Fitting a minibinder to a TetR family regulator

How does a small helical protein grip a surface where greasy methionine, isoleucine and aromatic side chains lie among serines, histidines and a lysine? It has to cover the nonpolar patches without cutting polar groups off from their partners. That is the problem for this 63-residue minibinder and its target, a TetR family transcriptional regulator. All structures and binding outcomes here are computed; none is measured.

The target sequence is: MQTSDRIIEAATRLIKKKGYRGVSTKAIATEAKVNESTIFRQFGSKQGILEAIIERHSDIPQFEKLLKEDATDNPEVDLLNVSQQYRLFFHKNADIILIGIRDKGMLPELDRVLADPPVKLHSLLVEYFERLQKKKVIARQDERLAAMTFLSMCYGFQMSELIHRQYQSQLVTEEEFYKHSVSLFVKGILSQS

The starting binder is: SEKEKIIKLLKNALEIIEKSDDKKIKFLVYYIAAGLGYGYIMFSDDKDNKEIWDLIDKLFSKL

Modelled complex:
């Protein structure tokens, strides 16, 4: 395991336990069994470590593969696969997402770094819909709004499950939700209205 | 202005949910609207998000 990997893993564990504000580079160095100077040399700052954590856990390469190399260009298949990858991404990162909401507005660098994966995923979906529109697989539409709508659907479901699951039974299973919602969304983008 | 657009969208979603007897439509409308609301809370610089939280909770209560 490379030194940078040990630092990222140590920082991830500590941030999940204590929040971003509560973790120092000295504490990360101790947990990773490296000198603090090694952290500054490799990452520059605590923010540089956070950027590396987010990049590693963002699943952007996986989403890119699903929307480009492995894409079938059948949106019902492709978007269902993306929604399933989104579910895995969200469950993996739920603690960091909740910390981002809790500390919202306190640390501008945290807010900015946490925004990077959603912005990149939106761009990938825009490119995907633009490609499908050019191939006439889907109707002409505002691809940026279509991508935002799809991501809002996924994010809204996952956040609601995270916040509300303790107070009532699941109204639908994740599988039922994604199957129905992707199907309805795809029918909407295939039609002209 | 973006905050006002999100609040208007959430209020429109509430109207749709309250008028609908179709559970699948209610869930779809709720999750799209909630996702936009949560997104605003997460990624804007605005610290005053109580109305958006209250609207999301109200939407959820109508499912």
């Amino acid at each position: 395991m490379q030194t940078s990997d040990r630092i990222i893993e140590a920082a991830t564990r500590l941030i999940k336990k204590k929040g971003y504000r509560g973790v120092s580079t000295k504490a990360i160095a101790t947990e990773a069994k490296v000198n603090e100077s090694t952290i500054f040399r490799q990452f520059g700052s605590k923010q540089g470590i956070l950027e590396a954590i987010i990049e590693r856990h963002s699943d952007i390469p996986q989403f890119e593969k699903l929307l480009k190399e492995d894409a079938t260009d059948n949106p019902e298949v492709d978007l269902l696969n993306v929604s399933q990858q989104y579910r895995l991404f969200f469950h993996k990162n739920a603690d960091i997402i909740l910390i981002g909401i809790r500390d919202k507005g306190m640390l501008p660098e945290l807010d900015r770094v946490l925004a990077d994966p959603p912005v990149k995923l939106h761009s990938l979906l825009v490119e995907y819909f633009e490609r499908l529109q050019k191939k006439k697989v889907i109707a002409r539409q505002d691809e940026r709004l279509a991508a935002m709508t799809f991501l809002s659907m996924c994010y809204g479901f996952q956040m609601s499950e995270l916040i509300h699951r303790q107070y009532q039974s699941q109204l639908v299973t994740e599988e039922e939700f994604y199957k129905h919602s992707v199907s309805l969304f795809v029918k909407g983008i295939l039609s002209q209205s | 202005s973006e905050k006002e657009k999100i609040i208007k969208l959430l209020k429109n979603a509430l109207e749709i949910i309250e008028k609908s007897d179709d559970k699948k439509i209610k869930f779809l409308v709720y999750y799209i609207a909630a996702g936009l609301g949560y997104g605003y809370i997460m990624f804007s610089d605005d610290k005053d998000n109580k109305e958006i939280w209250d609207l999301i909770d109200k939407l959820f209560s109508k499912l």

Substitutions are always in the binder, and residues numbered above 63 belong to the target. The binder's second helix supplies most of the starting contacts, helped by the following loop and the third helix. Each round modifies the baseline, meaning the best design so far.

Would Tyr38Lys/Phe43Leu/Asp57Gln be worth keeping for binding? No, predicted binding declines sharply. In the baseline, Tyr38 of the second helix rests against the target's Tyr155, Met159 and Ile163, Phe43 covers Ala115 and Pro118, and Asp57 of the third helix grazes His164. The variant has no reliable pose, so its contacts are unknown. Putting a charge on a nonpolar patch is a plausible fault, though the three changes cannot be separated.

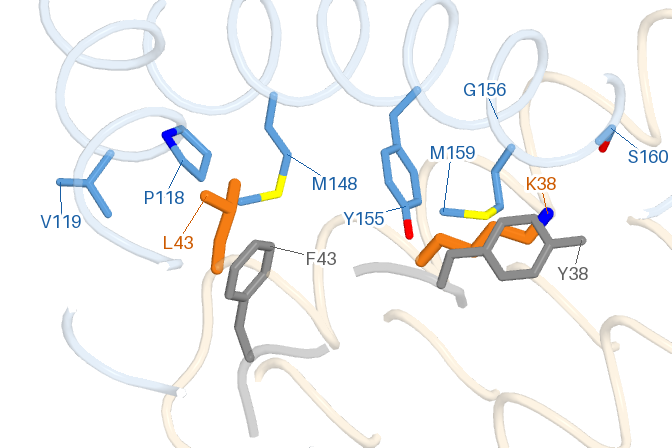
Tyr38Lys and Phe43Leu near the target's Pro118, Tyr155 and Met159, with old side chains gray, new ones orange and target residues blue. Dashes in these pictures mark polar contacts in a single prediction; the text follows the consensus of the predictions, so the two can differ.

Might the Tyr31Arg/Met42Val variant be expected to bind more poorly? Yes, far poorer binding is expected, and its placement is uncertain. Tyr31, in the second helix, lies across the target's Gly156, Phe157, Ser160 and Phe177, while Met42, near that helix's end, reaches Ile97, Gly100, Ile101 and Leu114. Arginine brings charge to a largely nonpolar surface, and valine lacks methionine's reach. Either could be responsible.

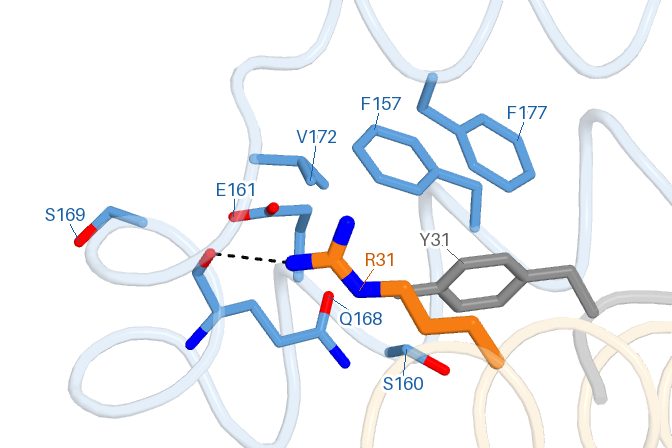
Tyr31Arg beside the target's Phe157, Ser160 and Phe177.

How would binding shift if the binder took on Tyr30Trp/Met42Ile/Phe60Pro? It is predicted to weaken greatly. Tryptophan removes the hydroxyl of Tyr30, which hydrogen-bonds to the target's Ser160, and isoleucine puts a stiff branch where Met42 meets Ile101. Proline takes Phe60's ring away from His164 and may distort the third helix. No trustworthy complex emerges to show which matters most.

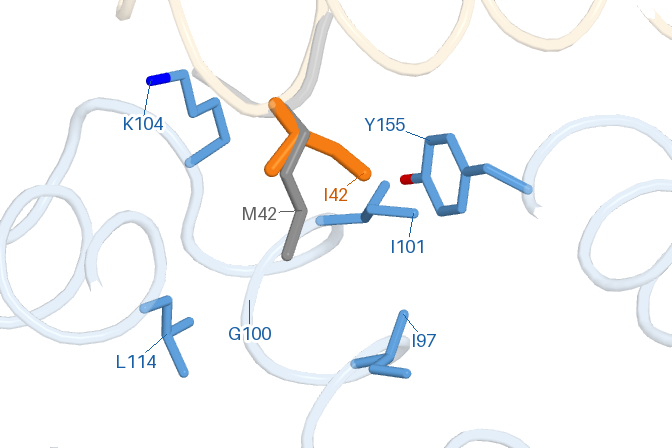
Met42Ile near the target's Ile97, Ile101 and Leu114, with the variant laid onto the earlier design's pose.

Would swapping the baseline for Leu28Gln/Tyr38Phe improve our hit? No, it is a predicted setback, with no dependable pose. Leu28, in the second helix, nestles against the target's Met153 and Leu184, hydrophobic partners that offer little to a glutamine amide. Phenylalanine keeps the ring at position 38 and drops only the hydroxyl. That makes Gln28 the likelier cause, but neither is tested alone.

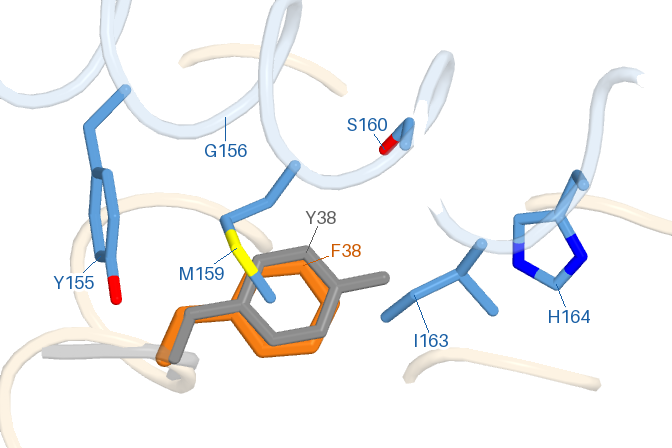
Tyr38Phe near the target's Tyr155, Met159 and Ile163, with the variant superimposed on the earlier design's pose.

Does Ile32Asn cost us anything in binding? Yes, a great deal of predicted binding is lost. Ile32, midway along the second helix, presses against the target's Thr149 and Met153, whereas the variant cannot be placed with confidence. This lone substitution suggests that the position needs nonpolar bulk, since an amide is costly to pull out of water.

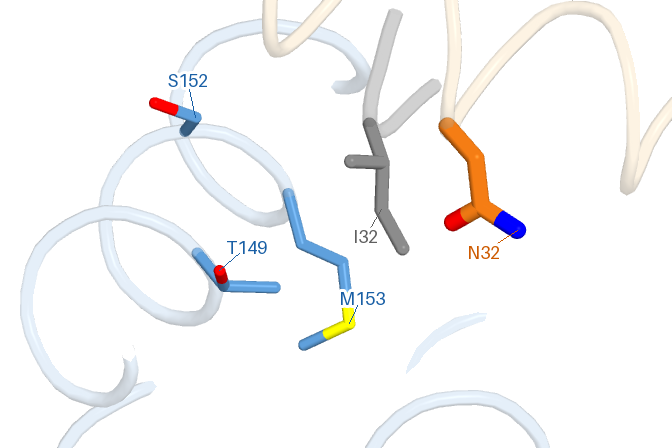
Ile32Asn facing the target's Thr149, Ser152 and Met153.

Does Gly35Leu/Gly39Phe make the binder stickier? No, it is modelled as much less sticky, and no clear binding arrangement is found. These glycines sit a turn apart on the second helix, Gly35 skimming the target's Ser152, Tyr155 and Gly156, and Gly39 skimming Tyr155. Such light contact might mean room to fill, but the result suggests that one or both large side chains crowd the target.

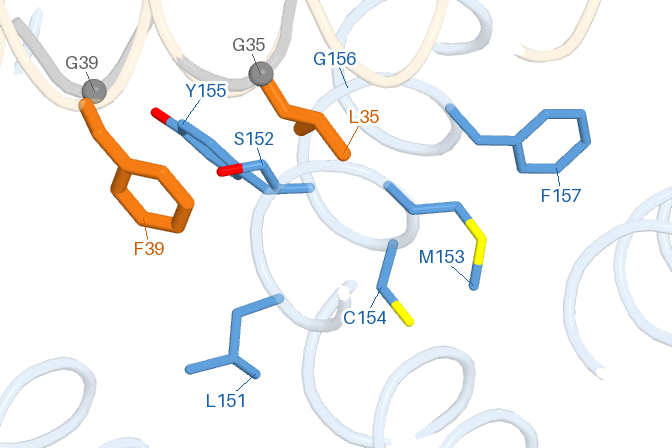
Gly35Leu and Gly39Phe near the target's Ser152, Tyr155 and Gly156, with the variant laid onto the earlier design's pose.

If Ile32Gln/Ala34Ser/Ile41Gln were adopted, would it be worth keeping? No, computed binding falls steeply and the pose becomes unreliable. All three make the second helix more polar. Ala34 only brushes the target's Gly156 and Ser160, and Ile41 only brushes Lys104. Losing Ile32 from Thr149 and Met153 could be enough, as with asparagine, although the other changes may contribute.

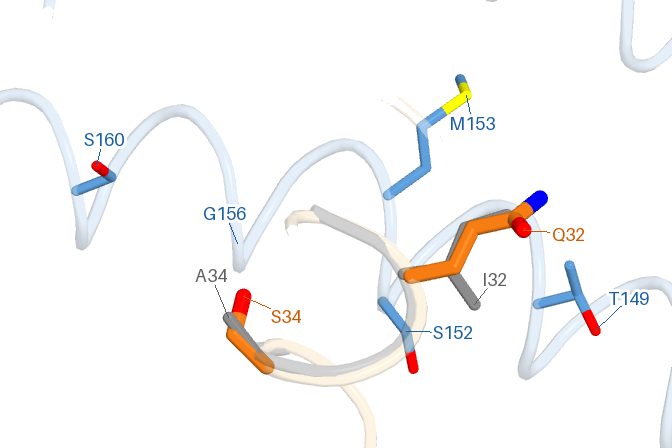
Ile32Gln and Ala34Ser near the target's Thr149, Met153, Gly156 and Ser160.

Should we expect Trp53Gly to bind more poorly? Yes, poorer binding is predicted, without a credible pose. Trp53 extends from the third helix to the target's Ile101 and Ile163. Glycine removes that whole nonpolar surface and also favors helices less, so the loss may involve both the interface and the binder's own fold.

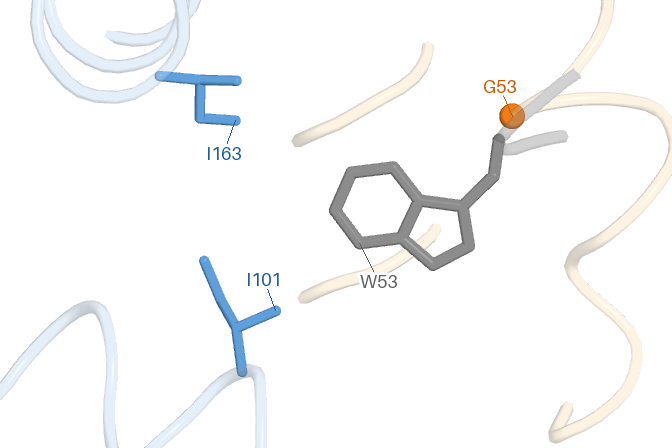
Trp53Gly beside the target's Ile101 and Ile163.

What would happen to binding with Tyr31Leu/Ala34Ser/Tyr38Asn? It would likely weaken a great deal. The second helix loses the ring lying on the target's Phe157 and Phe177 and the ring on Tyr155, Met159 and Ile163, while gaining a hydroxyl near Ser160. The new contacts cannot be established. Smaller side chains presumably cover those patches less well, but the individual effects are unknown.

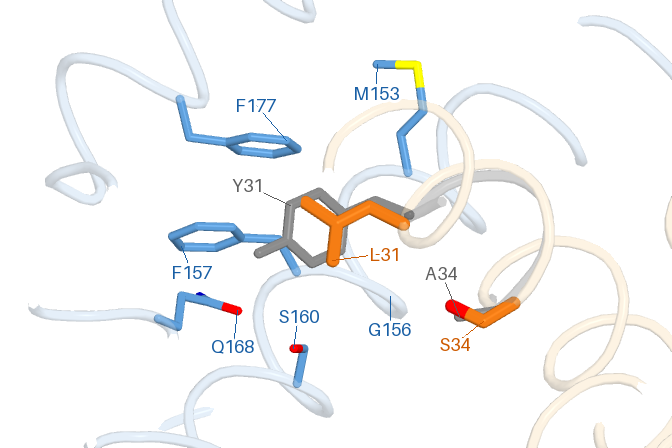
Tyr31Leu and Ala34Ser near the target's Gly156, Phe157, Ser160 and Phe177.

Would Tyr31Lys/Phe60Leu be an improvement on the baseline? No, it is a large predicted setback, and its position on the target is unresolved. Lysine brings a charge toward the target's Phe157 and Phe177, and leucine removes the ring against His164. Arginine, leucine and lysine at position 31 all accompany large losses, suggesting a preference for the aromatic ring, though each comes with other changes.

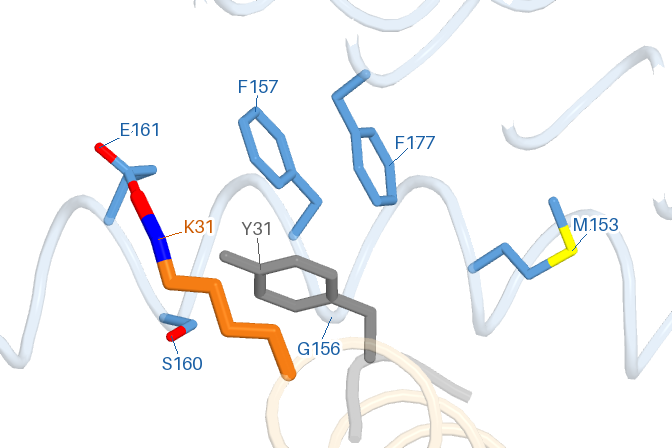
Tyr31Lys beside the target's Gly156, Phe157 and Phe177.

Is there any binding cost to Gly35Ala? Yes, the predicted loss is large, and a reliable pose disappears. Only a methyl group is added, facing the target's Ser152, Tyr155 and Gly156. Alanine normally stabilizes a helix better than glycine does, so the likely explanation is that the two helices approach too closely here for any side chain.

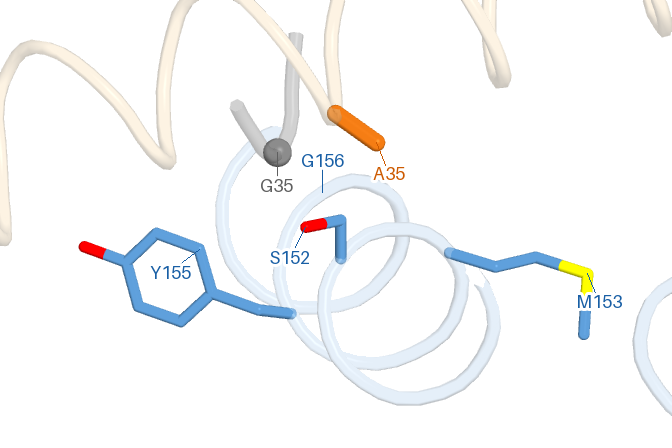
Gly35Ala facing the target's Ser152, Tyr155 and Gly156.

Does Phe27Gln/Met42Gln make this binder stickier? Yes, it is predicted to be stickier, and it becomes the baseline. Phe27, in the second helix, lay against the target's Leu171 and Val172, whereas Gln27 just grazes Val172. Gln42 keeps Met42's contact with Ile101, gives up its other packing and its backbone hydrogen bond to Lys104, and hydrogen-bonds to Tyr155. Glutamine has roughly methionine's reach with a polar tip, which may suit this spot, but the gain belongs to the pair.

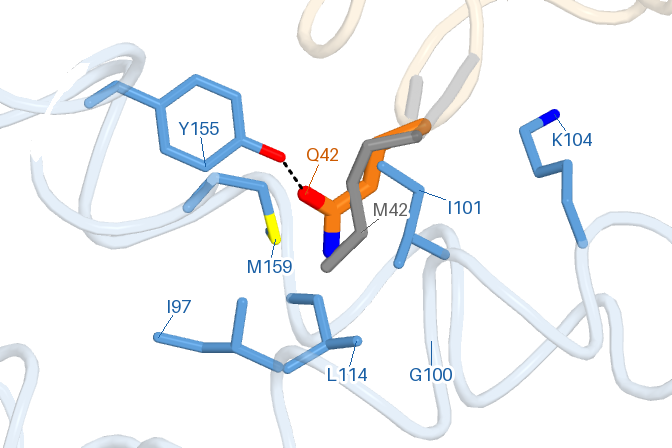
Met42Gln among the target's Ile97, Ile101, Lys104 and Tyr155.

Would Lys24Arg/Gly35Met be worth adopting? No, predicted binding drops heavily, leaving no convincing pose. Lys24, early in the second helix, rests on the target's His180, and arginine preserves its charge. Methionine adds a long side chain opposite Ser152, Tyr155 and Gly156. Given the alanine result, crowding at position 35 is a reasonable suspect, though arginine may share the blame.

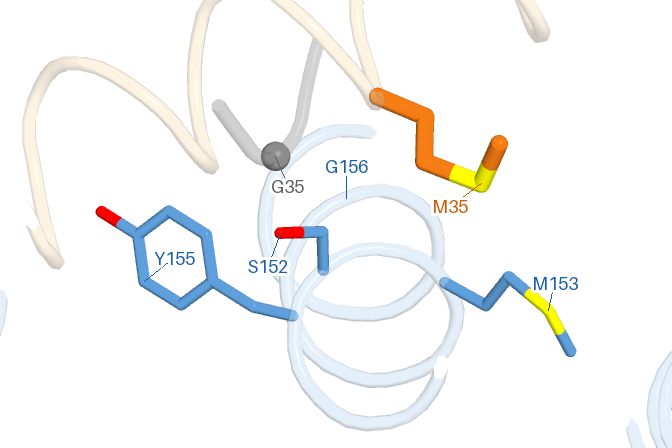
Gly35Met facing the target's Ser152, Tyr155 and Gly156.

Might Lys24Arg alone be expected to bind more poorly? Yes, poorer binding is expected. Where lysine lies against the target's His180, arginine hardly reaches it. Elsewhere, the binder's Tyr31 loses a hydrogen bond to Gln168, and its loop residue Lys47 comes away from Gly105. The broader guanidinium group may shift how the binder sits.

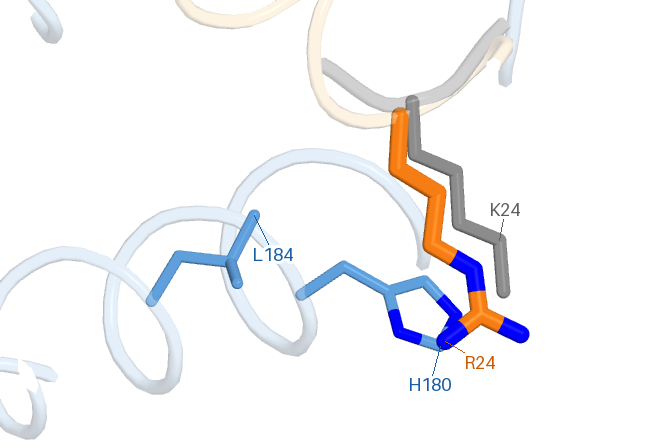
Lys24Arg near the target's His180 and Leu184.

How would binding shift with Leu36Ile/Leu59Ala? It is predicted to strengthen, and both substitutions are carried forward. Leu36, in the second helix, packed against the target's Met148 and Ser152, while Ile36 only brushes Ser152. Position 59, in the third helix, has no lasting target contact either way, and the binder's Tyr30 stops packing against Ser160. These thinner contacts do not explain the gain.

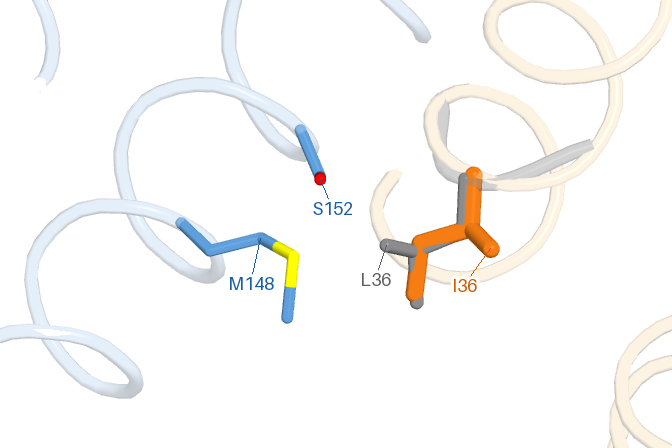
Leu36Ile near the target's Met148 and Ser152.

Would adding Lys24Arg to this new baseline improve our hit? No, it is a large computed setback. This time arginine stays against the target's His180, as lysine does. The binder's Leu28 gains contact with Ser181, and Gln42 loses a hydrogen bond to the backbone of Ile97. Little in these changes accounts for so large a drop.

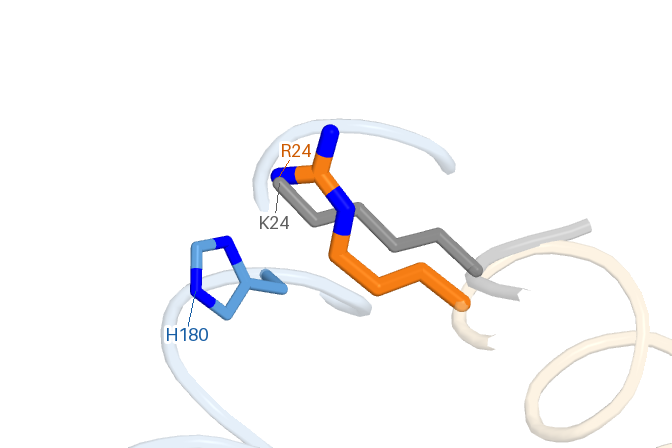
Lys24Arg beside the target's His180.

Does Asn49Pro cost us anything in binding? No, it gains predicted binding and joins the baseline. Asn49, in the loop before the third helix, grazed the target's Lys104, while proline makes no persistent contact. Proline may help by stiffening the loop. Leu28 again gains Ser181 and Gln42 again loses its bond to Ile97, just as in the previous round, so those shifts cannot explain the opposite outcomes.

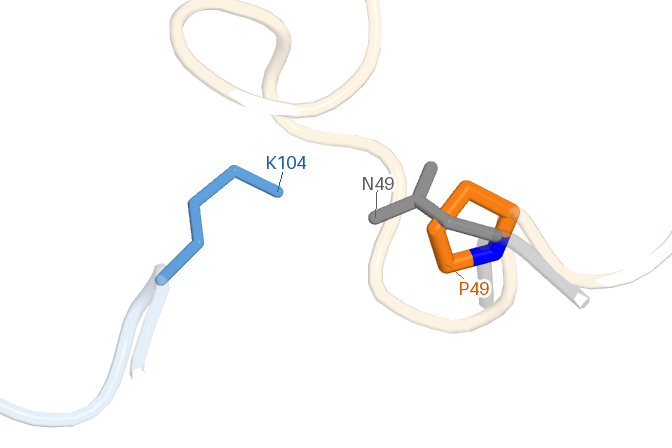
Asn49Pro near the target's Lys104.

Does Lys24Arg/Lys47Asn/Asp57Met make the binder stickier? Yes, it is modelled as stickier, and all three are kept. Arg24 retains the target's His180, and Asn47 lightly touches Lys104 and Gly105, where Lys47 grazed only Lys104. Met57 packs against His164, which aspartate scarcely reached. Meanwhile, Leu28 leaves Ser181, Tyr38 leaves Ile101, and Tyr30 loses its hydrogen bond to Ser160. Since arginine alone fares worse on earlier baselines, the gain may come from methionine's packing or from removing a positive charge near Lys104, though neither is isolated.

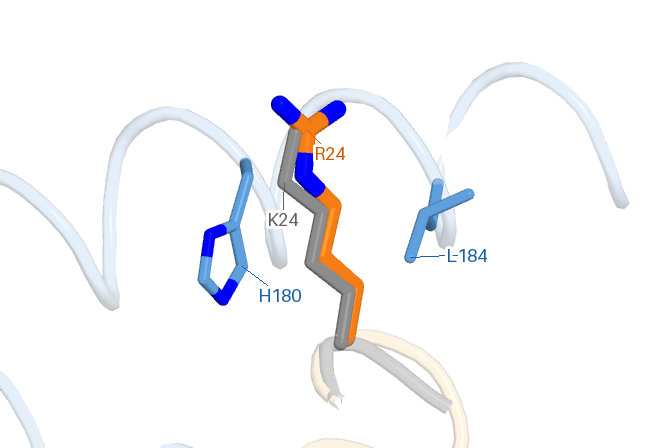
Lys24Arg near the target's His180 and Leu184.

The best design overall carries Lys24Arg/Phe27Gln/Leu36Ile/Met42Gln/Lys47Asn/Asn49Pro/Asp57Met/Leu59Ala. It is predicted to bind far better than the start, with a confidently modelled interface.

Its sequence is: SEKEKIIKLLKNALEIIEKSDDKRIKQLVYYIAAGIGYGYIQFSDDNDPKEIWDLIMKAFSKL

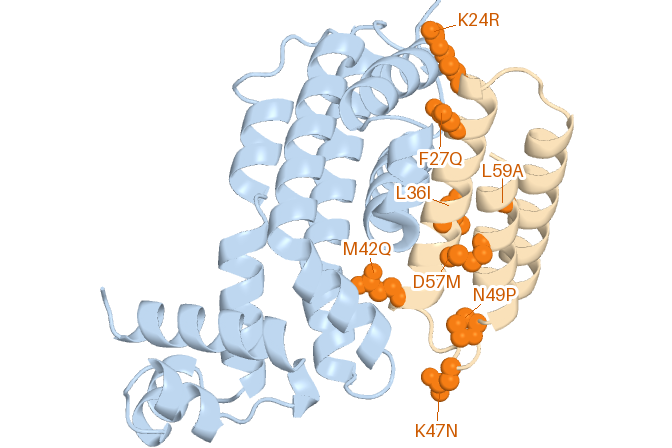
The whole final complex, with the target pale blue, the binder pale orange and side chains that differ from the start as orange spheres.

So what does this target want from a binder? The predictions favor a closely fitted helix with a nonpolar center: Leu28 on the target's Met153 and Leu184, Ile32 on Thr149 and Met153, Tyr31 on Phe157 and Phe177, and Tyr38 on Tyr155, Met159 and Ile163. Position 35 is best left as glycine, and Trp53 supplies bulk against Ile163. Single substitutions support the choices at 32, 35 and 53, while the others rest on combined changes.

Around that center, the favored design uses hydrogen bonds from Gln27 to the target's His180, Tyr31 to Gln168 and Gln42 to Tyr155, plus backbone bonds from binder residues 41, 44 and 46 to Lys104. Phe43 covers Leu114 and Ala115, Met57 and Phe60 meet His164, and proline suits the loop at 49. The predictions argue against polar or charged replacements in the nonpolar center, any side chain at 35, stripping away Trp53, and assuming that a conservative swap such as Lys24Arg is harmless.